Side-chain replacements in a nanobody against ribosomal protein uL30

The target is large ribosomal subunit protein uL30 from a Chloroflexota bacterium: MRWSVSAGAARSRSPWRHQQSLRHRSRSRSANMARLKITYVRSVIGQKPDQERTVQALGFRRLNQTIEHEDSPQLRGMVHKVRHLVKVEESA

The starting binder is a 115-residue nanobody: QVQLVESGGALVQPGGSLRLSCAASGFAMRYAGVRWYRQAPGKEREWVAGMNDFGDFLSYEDSVKGRFTISRDDARNTVYLQMNSLKPEDTAVYYCNVRYNGEYWGQGTQVTVSS

Predicted structure:
Amino acid sequence: MRWSVSAGAARSRSPWRHQQSLRHRSRSRSANMARLKITYVRSVIGQKPDQERTVQALGFRRLNQTIEHEDSPQLRGMVHKVRHLVKVEESA
Amino acid sequence: QVQLVESGGALVQPGGSLRLSCAASGFAMRYAGVRWYRQAPGKEREWVAGMNDFGDFLSYEDSVKGRFTISRDDARNTVYLQMNSLKPEDTAVYYCNVRYNGEYWGQGTQVTVSS
């Protein structure tokens, strides 16, 4: 079962950040499977080990790498855990 | 060859302070991610505090926030853990863990907080 919510807003930030746009819609649980663009902007090395495992699970291999993921409750939980290490942009 | 030597552990009364040191040889600490762990008797080793390998972010386990401070002295190639307002629950062997082209552990230093 997939959840259908995504979030975001456009904001001016540092040059390495993507602007967030588009709020999640609750019109339908399956209407639009938004994808999140996630950029790894602050090193997890030396930080809490569970956070390092989460960064690895998101697929990051190096700083400033951007990876797209299908939006889901599981993904959002992972992103929240490492929200201080990443920047999030909605791409759909 | 990389070596880490922790020091500064002692017996201290509740409310007291200690500063732990993790001195490194064989690499420059300023390029390393550093973690402090602790292990109390009968418990698993737990992460306490960390400084990332860029030195631009410090993080702490919730129970030590505001009481413990991690810092680095590049001239001495040493990372410190300043521990204030110590509680009996802080009693443990404290370990320095370093990530720099590999992972390295010190041998640990005992901290005991007791009346």

The site comprises the target's loop residues Arg42, Ser43, Ile45, Gly46, Gln47, Lys48, Leu63, His84 and Leu85, plus helical Pro49 and Glu52. Numbering runs sequentially along each chain, without an antibody scheme. Every structure and binding effect here is computed, and none is measured. The starting design is the first lead.

Candidate 1. V34T replaces a CDR1 valine that only grazes the target's Gly46. Judged against the current lead, the variant's predicted hold is looser. It has no reliable pose. Threonine is similar in size but polar, so the nanobody may need a hydrophobic group here for its own packing.

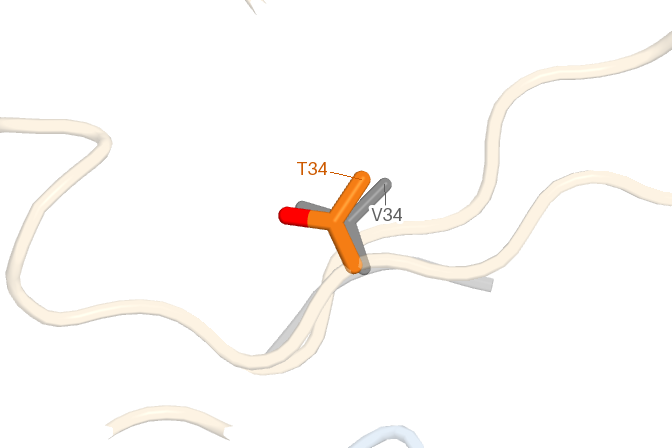
V34T, with no target residue near enough to draw; close-ups show old side chains in gray, new ones in orange and target residues in blue. Dashes in these pictures mark polar contacts in a single prediction; the discussion ignores those that don't recur across predictions.

Candidate 2. G33L replaces a CDR1 glycine lying lightly against the target's Ile45 and Gly46. With this replacement, affinity is expected to fall sharply. No convincing complex emerges, plausibly because leucine needs more room than the target loop leaves.

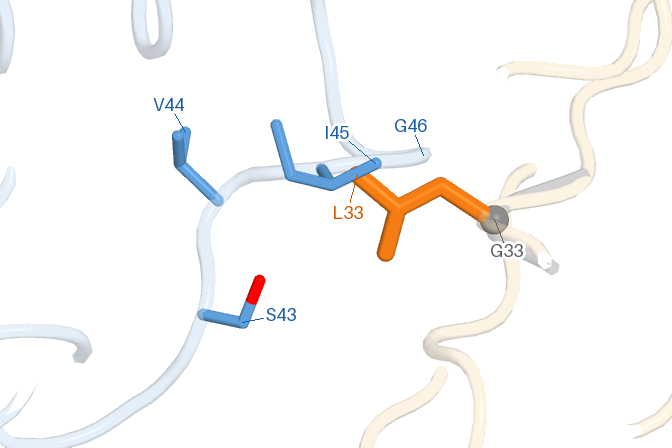
G33L laid onto the lead's pose, with target residues Ser43, Val44, Ile45 and Gly46.

Candidate 3. M51W/F57G changes CDR2, where Met51 brushes the target's Ile45 and Gly46, and Phe57 packs against its Arg42, Gln47 and His84. In the model, the pair renders the binder much less sticky. The pose is uncertain. Added bulk at 51 or lost packing at 57 could be responsible.

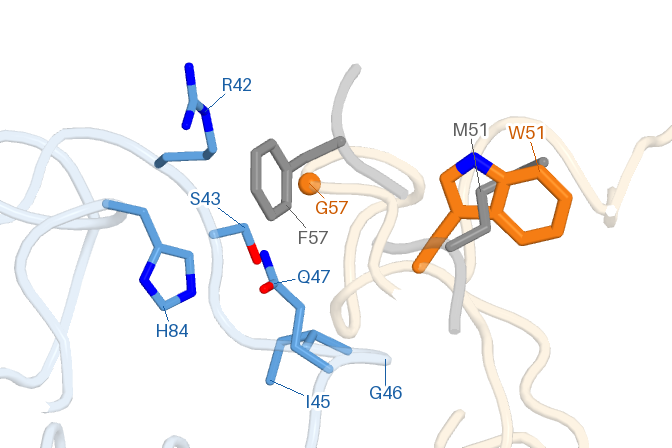
M51W/F57G laid onto the lead's pose, with target residues including Arg42, Ile45, Gly46, Gln47 and His84.

Candidate 4. F57Y adds a hydroxyl to the ring resting on the target's Arg42, Gln47 and His84. The predicted verdict is roughly neutral, and the lead stays. Tyrosine keeps the same partners, so its hydroxyl apparently contributes little.

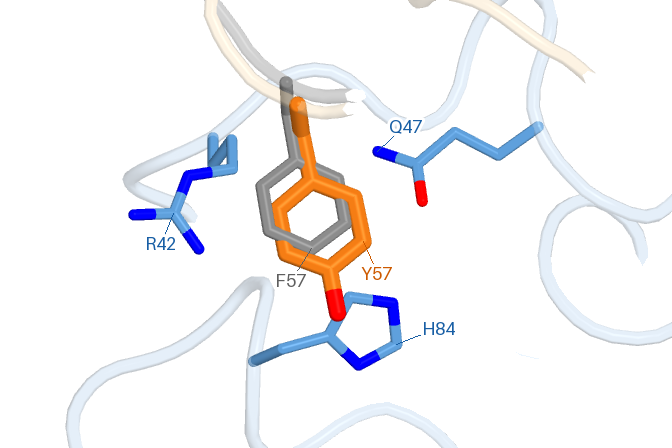
F57Y with the target's Arg42, Gln47 and His84.

Candidate 5. F57Q trades that same ring for a flexible amide. If it goes ahead, the current lead is expected to remain by far the better binder. The variant has no dependable pose, which suggests that this patch, despite its polar residues, wants a hydrophobic surface against it.

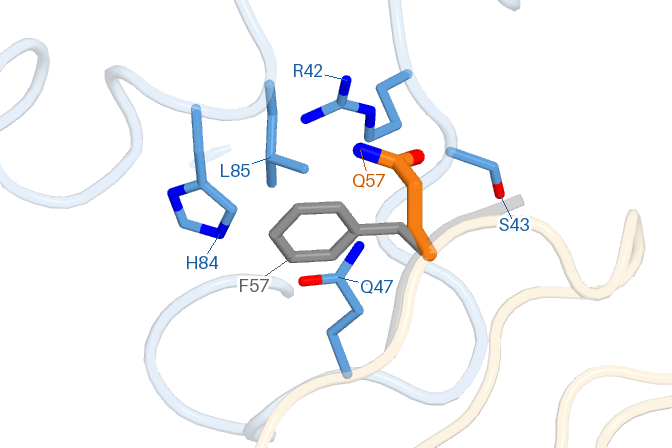
F57Q laid onto the lead's pose, with target residues including Arg42, Gln47 and His84.

Candidate 6. S59V/R99H replaces CDR2's Ser59, which skims the target's Gln47 and Lys48, and CDR3's Arg99, which packs on Ile45 and forms a salt bridge with Glu52. Versus the current lead, it is predicted to bind far worse. No pose is trustworthy. Histidine is shorter than arginine and mostly uncharged, while valine lacks serine's hydroxyl, so either could matter.

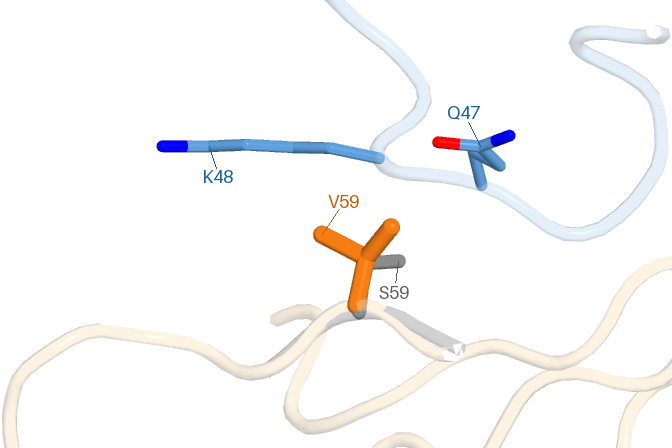
The S59V replacement laid onto the lead's pose, with the target's Gln47 and Lys48.

Candidate 7. R35P replaces a CDR1 arginine that packs on the target's Gly46, hydrogen-bonds to the Gln47 backbone and pairs with Glu52. The modelled hold is neither firmer nor looser, so the lead stays. Proline keeps only the Gly46 contact, while the binder's Ser59 gains a hydrogen bond to Gln47. This arginine's polar contacts seem dispensable.

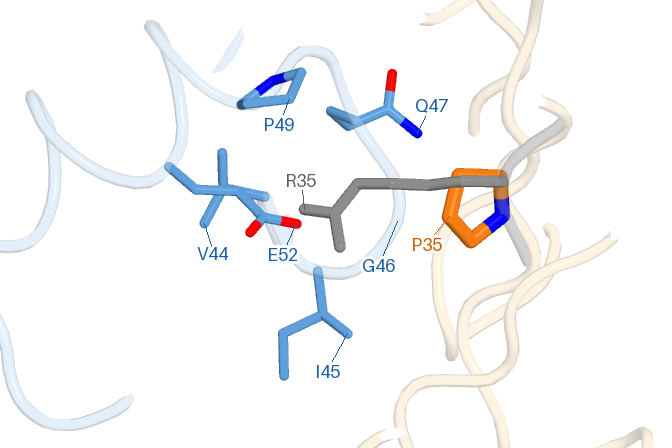
R35P with target residues including Gly46, Gln47, Pro49 and Glu52.

Candidate 8. G50F/S59P alters two CDR2 residues with only faint contacts, Gly50 to the target's Gly46 and Ser59 to its Gln47 and Lys48. Predicted affinity drops steeply. The complex has no clear arrangement. Phenylalanine might crowd the target loop, or proline might distort the binder's strand.

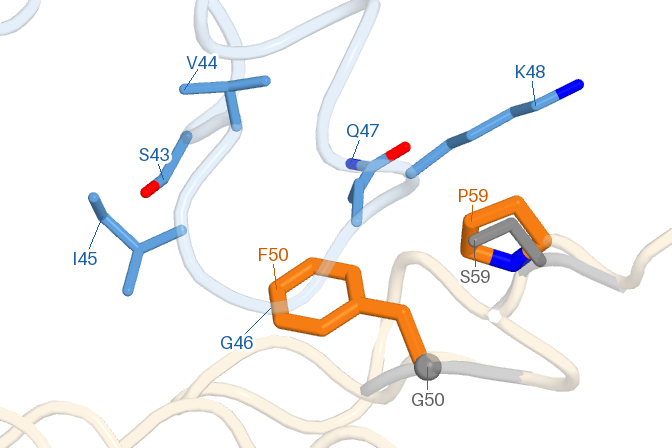
G50F/S59P laid onto the lead's pose, with target residues including Gly46, Gln47 and Lys48.

Candidate 9. F57K/R99N replaces both the ring on the target's Arg42, Gln47 and His84 and the arginine on its Ile45 and Glu52. The computed result is a much less sticky binder, without a credible pose. Lysine would bring positive charge near Arg42, and asparagine cannot form a salt bridge with Glu52, but their effects cannot be separated.

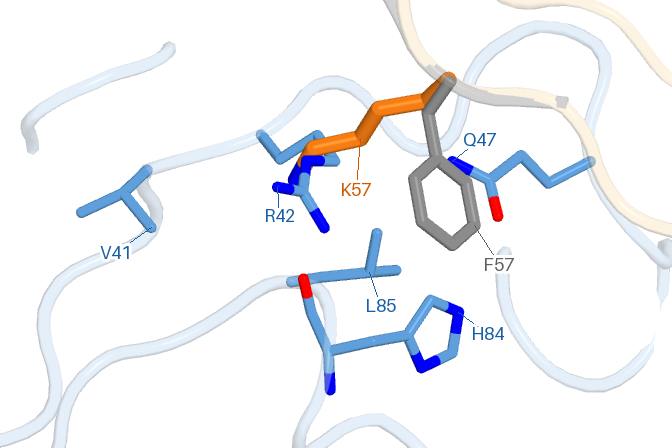
The F57K replacement laid onto the lead's pose, with target residues including Arg42, Gln47 and His84.

Candidate 10. F57V puts a small, branched side chain in place of the ring on the target's Arg42, Gln47 and His84. The predicted verdict is a gain, and this becomes the current lead. Valine packs on Arg42, Gln47 and now Leu85 instead of His84. Both its backbone and the binder's Ser59 hydrogen-bond to Gln47. A compact hydrophobic group probably lets the strand settle closer.

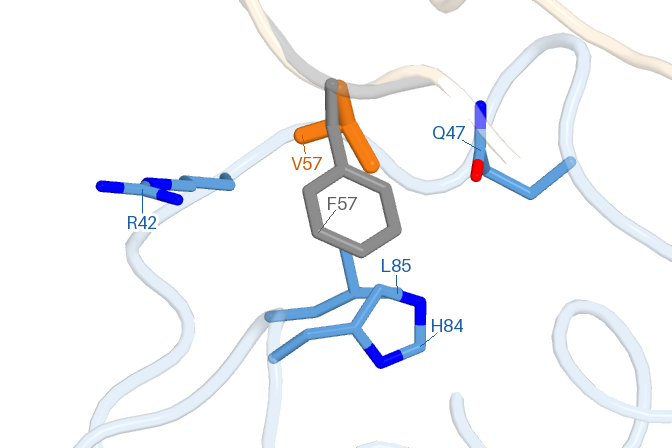
F57V with the target's Arg42, Gln47, His84 and Leu85, the old binder laid onto the new pose.

Candidate 11. F27I/Y100H replaces aromatics in CDR1 and CDR3, neither in steady contact with the target. With this pair, the current lead is predicted to be outperformed, so both replacements carry forward. Neither new residue makes steady contact, and the binder's Trp47 stops packing on the target's Gln47. The contacts do not explain the gain, and neither replacement can be credited alone.

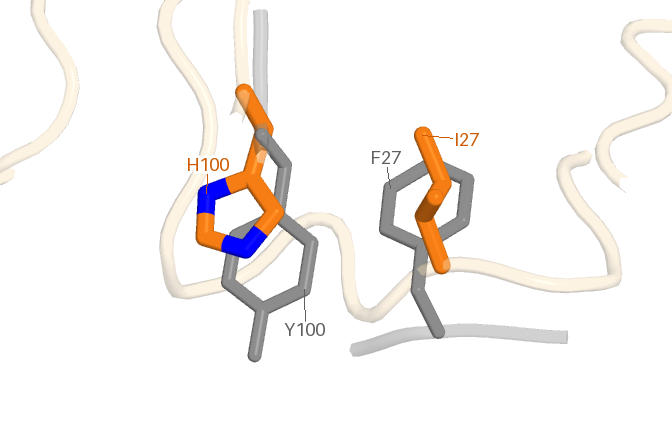
F27I/Y100H, with no target residue near enough to draw.

Candidate 12. G33R puts a long, charged side chain on the glycine that grazes the target's Ile45 and Gly46. Versus the current lead, it is expected to bind much worse. As with leucine, no reliable pose appears, pointing to size as the shared problem.

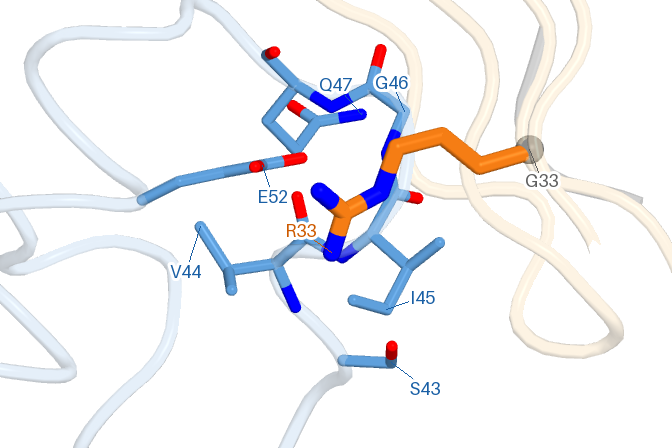
G33R laid onto the lead's pose, with target residues including Ile45, Gly46 and Glu52.

Candidate 13. V57W replaces the valine that packs on the target's Arg42, Gln47 and Leu85 and makes a backbone hydrogen bond to Gln47. Judged against the current lead, its predicted hold is far looser. Tryptophan touches Arg42, Gln47 and His84, as phenylalanine did, and the hydrogen bonds from the binder's positions 57 and 59 to Gln47 disappear. The large ring likely holds the strand away.

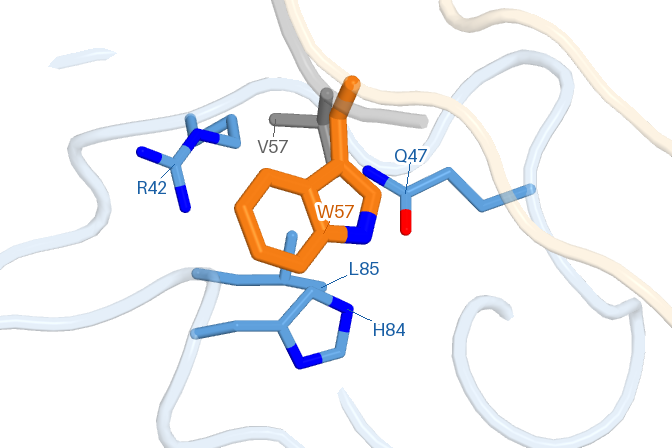
V57W with the target's Arg42, Gln47, His84 and Leu85.

Candidate 14. D56E lengthens a CDR2 aspartate that forms a salt bridge with the target's Arg42. Affinity is predicted to decrease greatly. The bridge survives, but the pose shifts. The binder's Trp47 and Leu58 pick up packing on Gln47, and Leu58 also on His84. Meanwhile, Asn52 loses its packing on Gln47, Val57 leaves Arg42, and Asp53 loses its backbone hydrogen bond with Ile45. Accommodating the longer acid may pull CDR2 out of place.

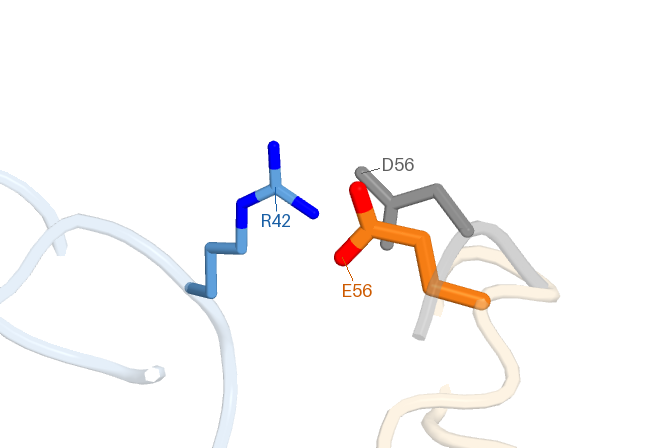
D56E with the target's Arg42, the old binder laid onto the new pose.

Candidate 15. N52V replaces a CDR2 asparagine that hydrogen-bonds to the backbone of the target's Ser43 and packs on Gln47. In the model, this leaves the binder far less sticky. Its placement becomes uncertain, perhaps because valine's side chain cannot supply that hydrogen bond.

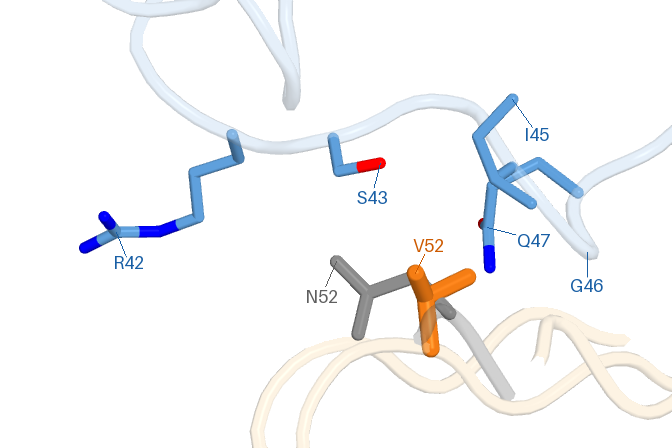
N52V laid onto the lead's pose, with target residues including Ser43 and Gln47.

Candidate 16. N52I/S59N replaces the binder's hydrogen-bond partners for the target's Ser43 backbone and Gln47, respectively. The predicted verdict is a heavy loss, with no convincing pose. Isoleucine shares valine's lack of a polar group and could account for this, leaving the effect of S59N unknown.

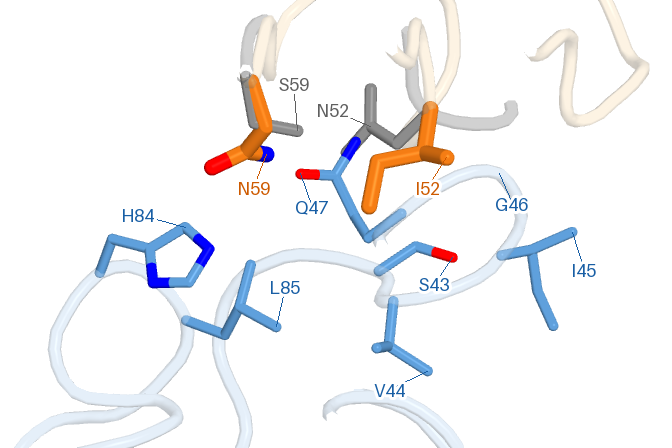
N52I/S59N laid onto the lead's pose, with target residues including Ser43 and Gln47.

Candidate 17. R35S shortens the arginine that contacts the target's Gly46, the Gln47 backbone and Glu52. If it goes ahead, the current lead is expected to be surpassed, so it is kept. Serine merely brushes Gly46, but the binder's framework residues Tyr37 and Trp47 regain packing on Pro49 and Gln47, respectively. Asn52's packing on Gln47 and Asp53's backbone bond with Ile45 are lost. Removing bulk may help the framework settle, though proline's neutral result suggests size is not everything.

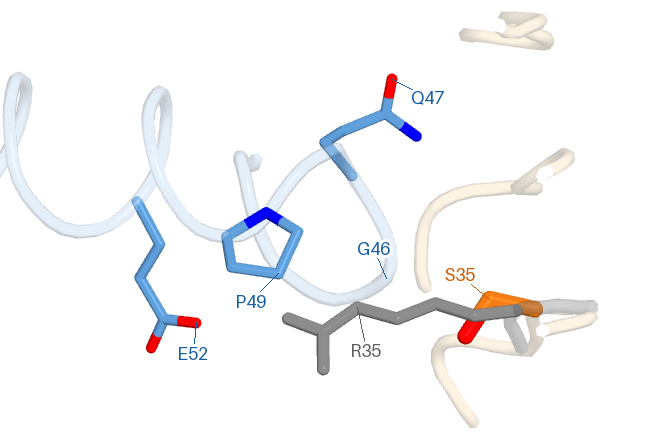
R35S with the target's Gly46, Gln47, Pro49 and Glu52.

Candidate 18. G33A adds a methyl group to the glycine beside the target's Ile45 and Gly46. Versus the current lead, it is predicted to bind about equally well, and it is not adopted. Alanine packs on Ile45, and the binder's Ser35 gains a hydrogen bond to the Gly46 backbone. There seems to be room for a methyl, though little benefit.

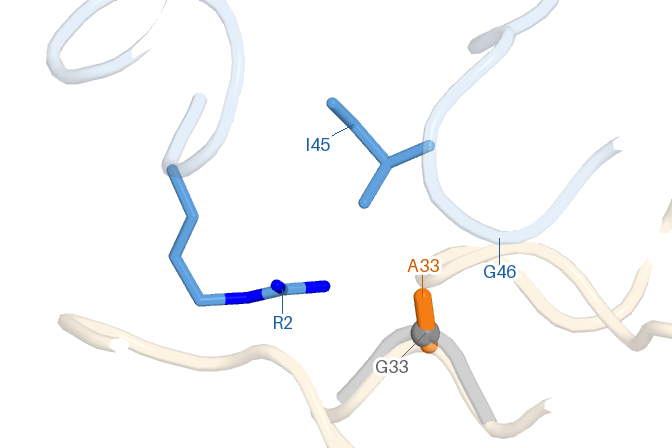
G33A with target residues including Ile45 and Gly46, the old binder laid onto the new pose.

Candidate 19. D56N removes the charge from an aspartate that now only grazes the target's Arg42. The modelled hold is essentially unchanged, and the lead stays. Asparagine makes no steady contact. Alongside D56E, this suggests that length matters more here than charge.

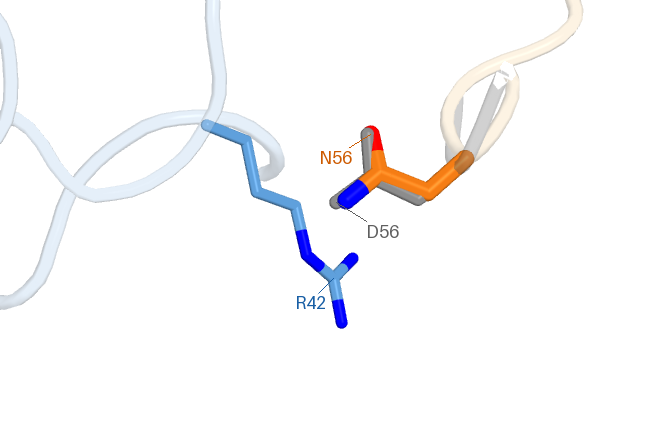
D56N with the target's Arg42.

The best design is candidate 17, carrying F27I/R35S/F57V/Y100H. It is predicted to bind far better than the start, with moderate confidence in the interface. Its sequence is: QVQLVESGGALVQPGGSLRLSCAASGIAMRYAGVSWYRQAPGKEREWVAGMNDFGDVLSYEDSVKGRFTISRDDARNTVYLQMNSLKPEDTAVYYCNVRHNGEYWGQGTQVTVSS

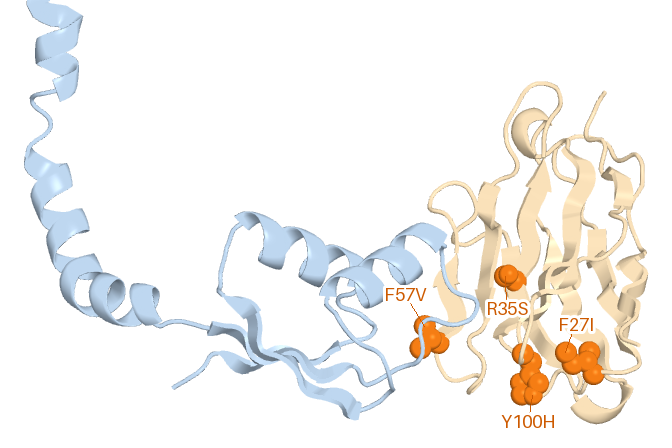
The final complex, with the target in pale blue, the binder in pale orange and side chains that differ from the start as orange spheres.

The predictions favor a binder that fits closely around the target's loop from Arg42 to Lys48. In CDR2, they favor compact, hydrophobic Val57 against Arg42, Gln47 and Leu85, and polar Asn52 bonding to the Ser43 backbone. Ser59 hydrogen-bonds to Gln47, and CDR3's Arg99 pairs with Glu52, though neither is ever replaced alone. Several unvaried binder residues complete the interface: Asp53 bonds to Ser43 and packs on Ile45, Phe54 covers Ser43 and Leu63, and Tyr37 meets Pro49. Trp47 lies along Gln47, Lys48 and Pro49 while bonding to the Gly46 backbone.

Around that core, the predictions favor serine at binder position 35, glycine or alanine at 33, valine at 34, and aspartate or asparagine at 56. They disfavor bulk at 33, branched hydrophobics at 52, glutamate at 56, and glutamine or tryptophan at 57. A close fit appears to count for more on this target than an extra salt bridge.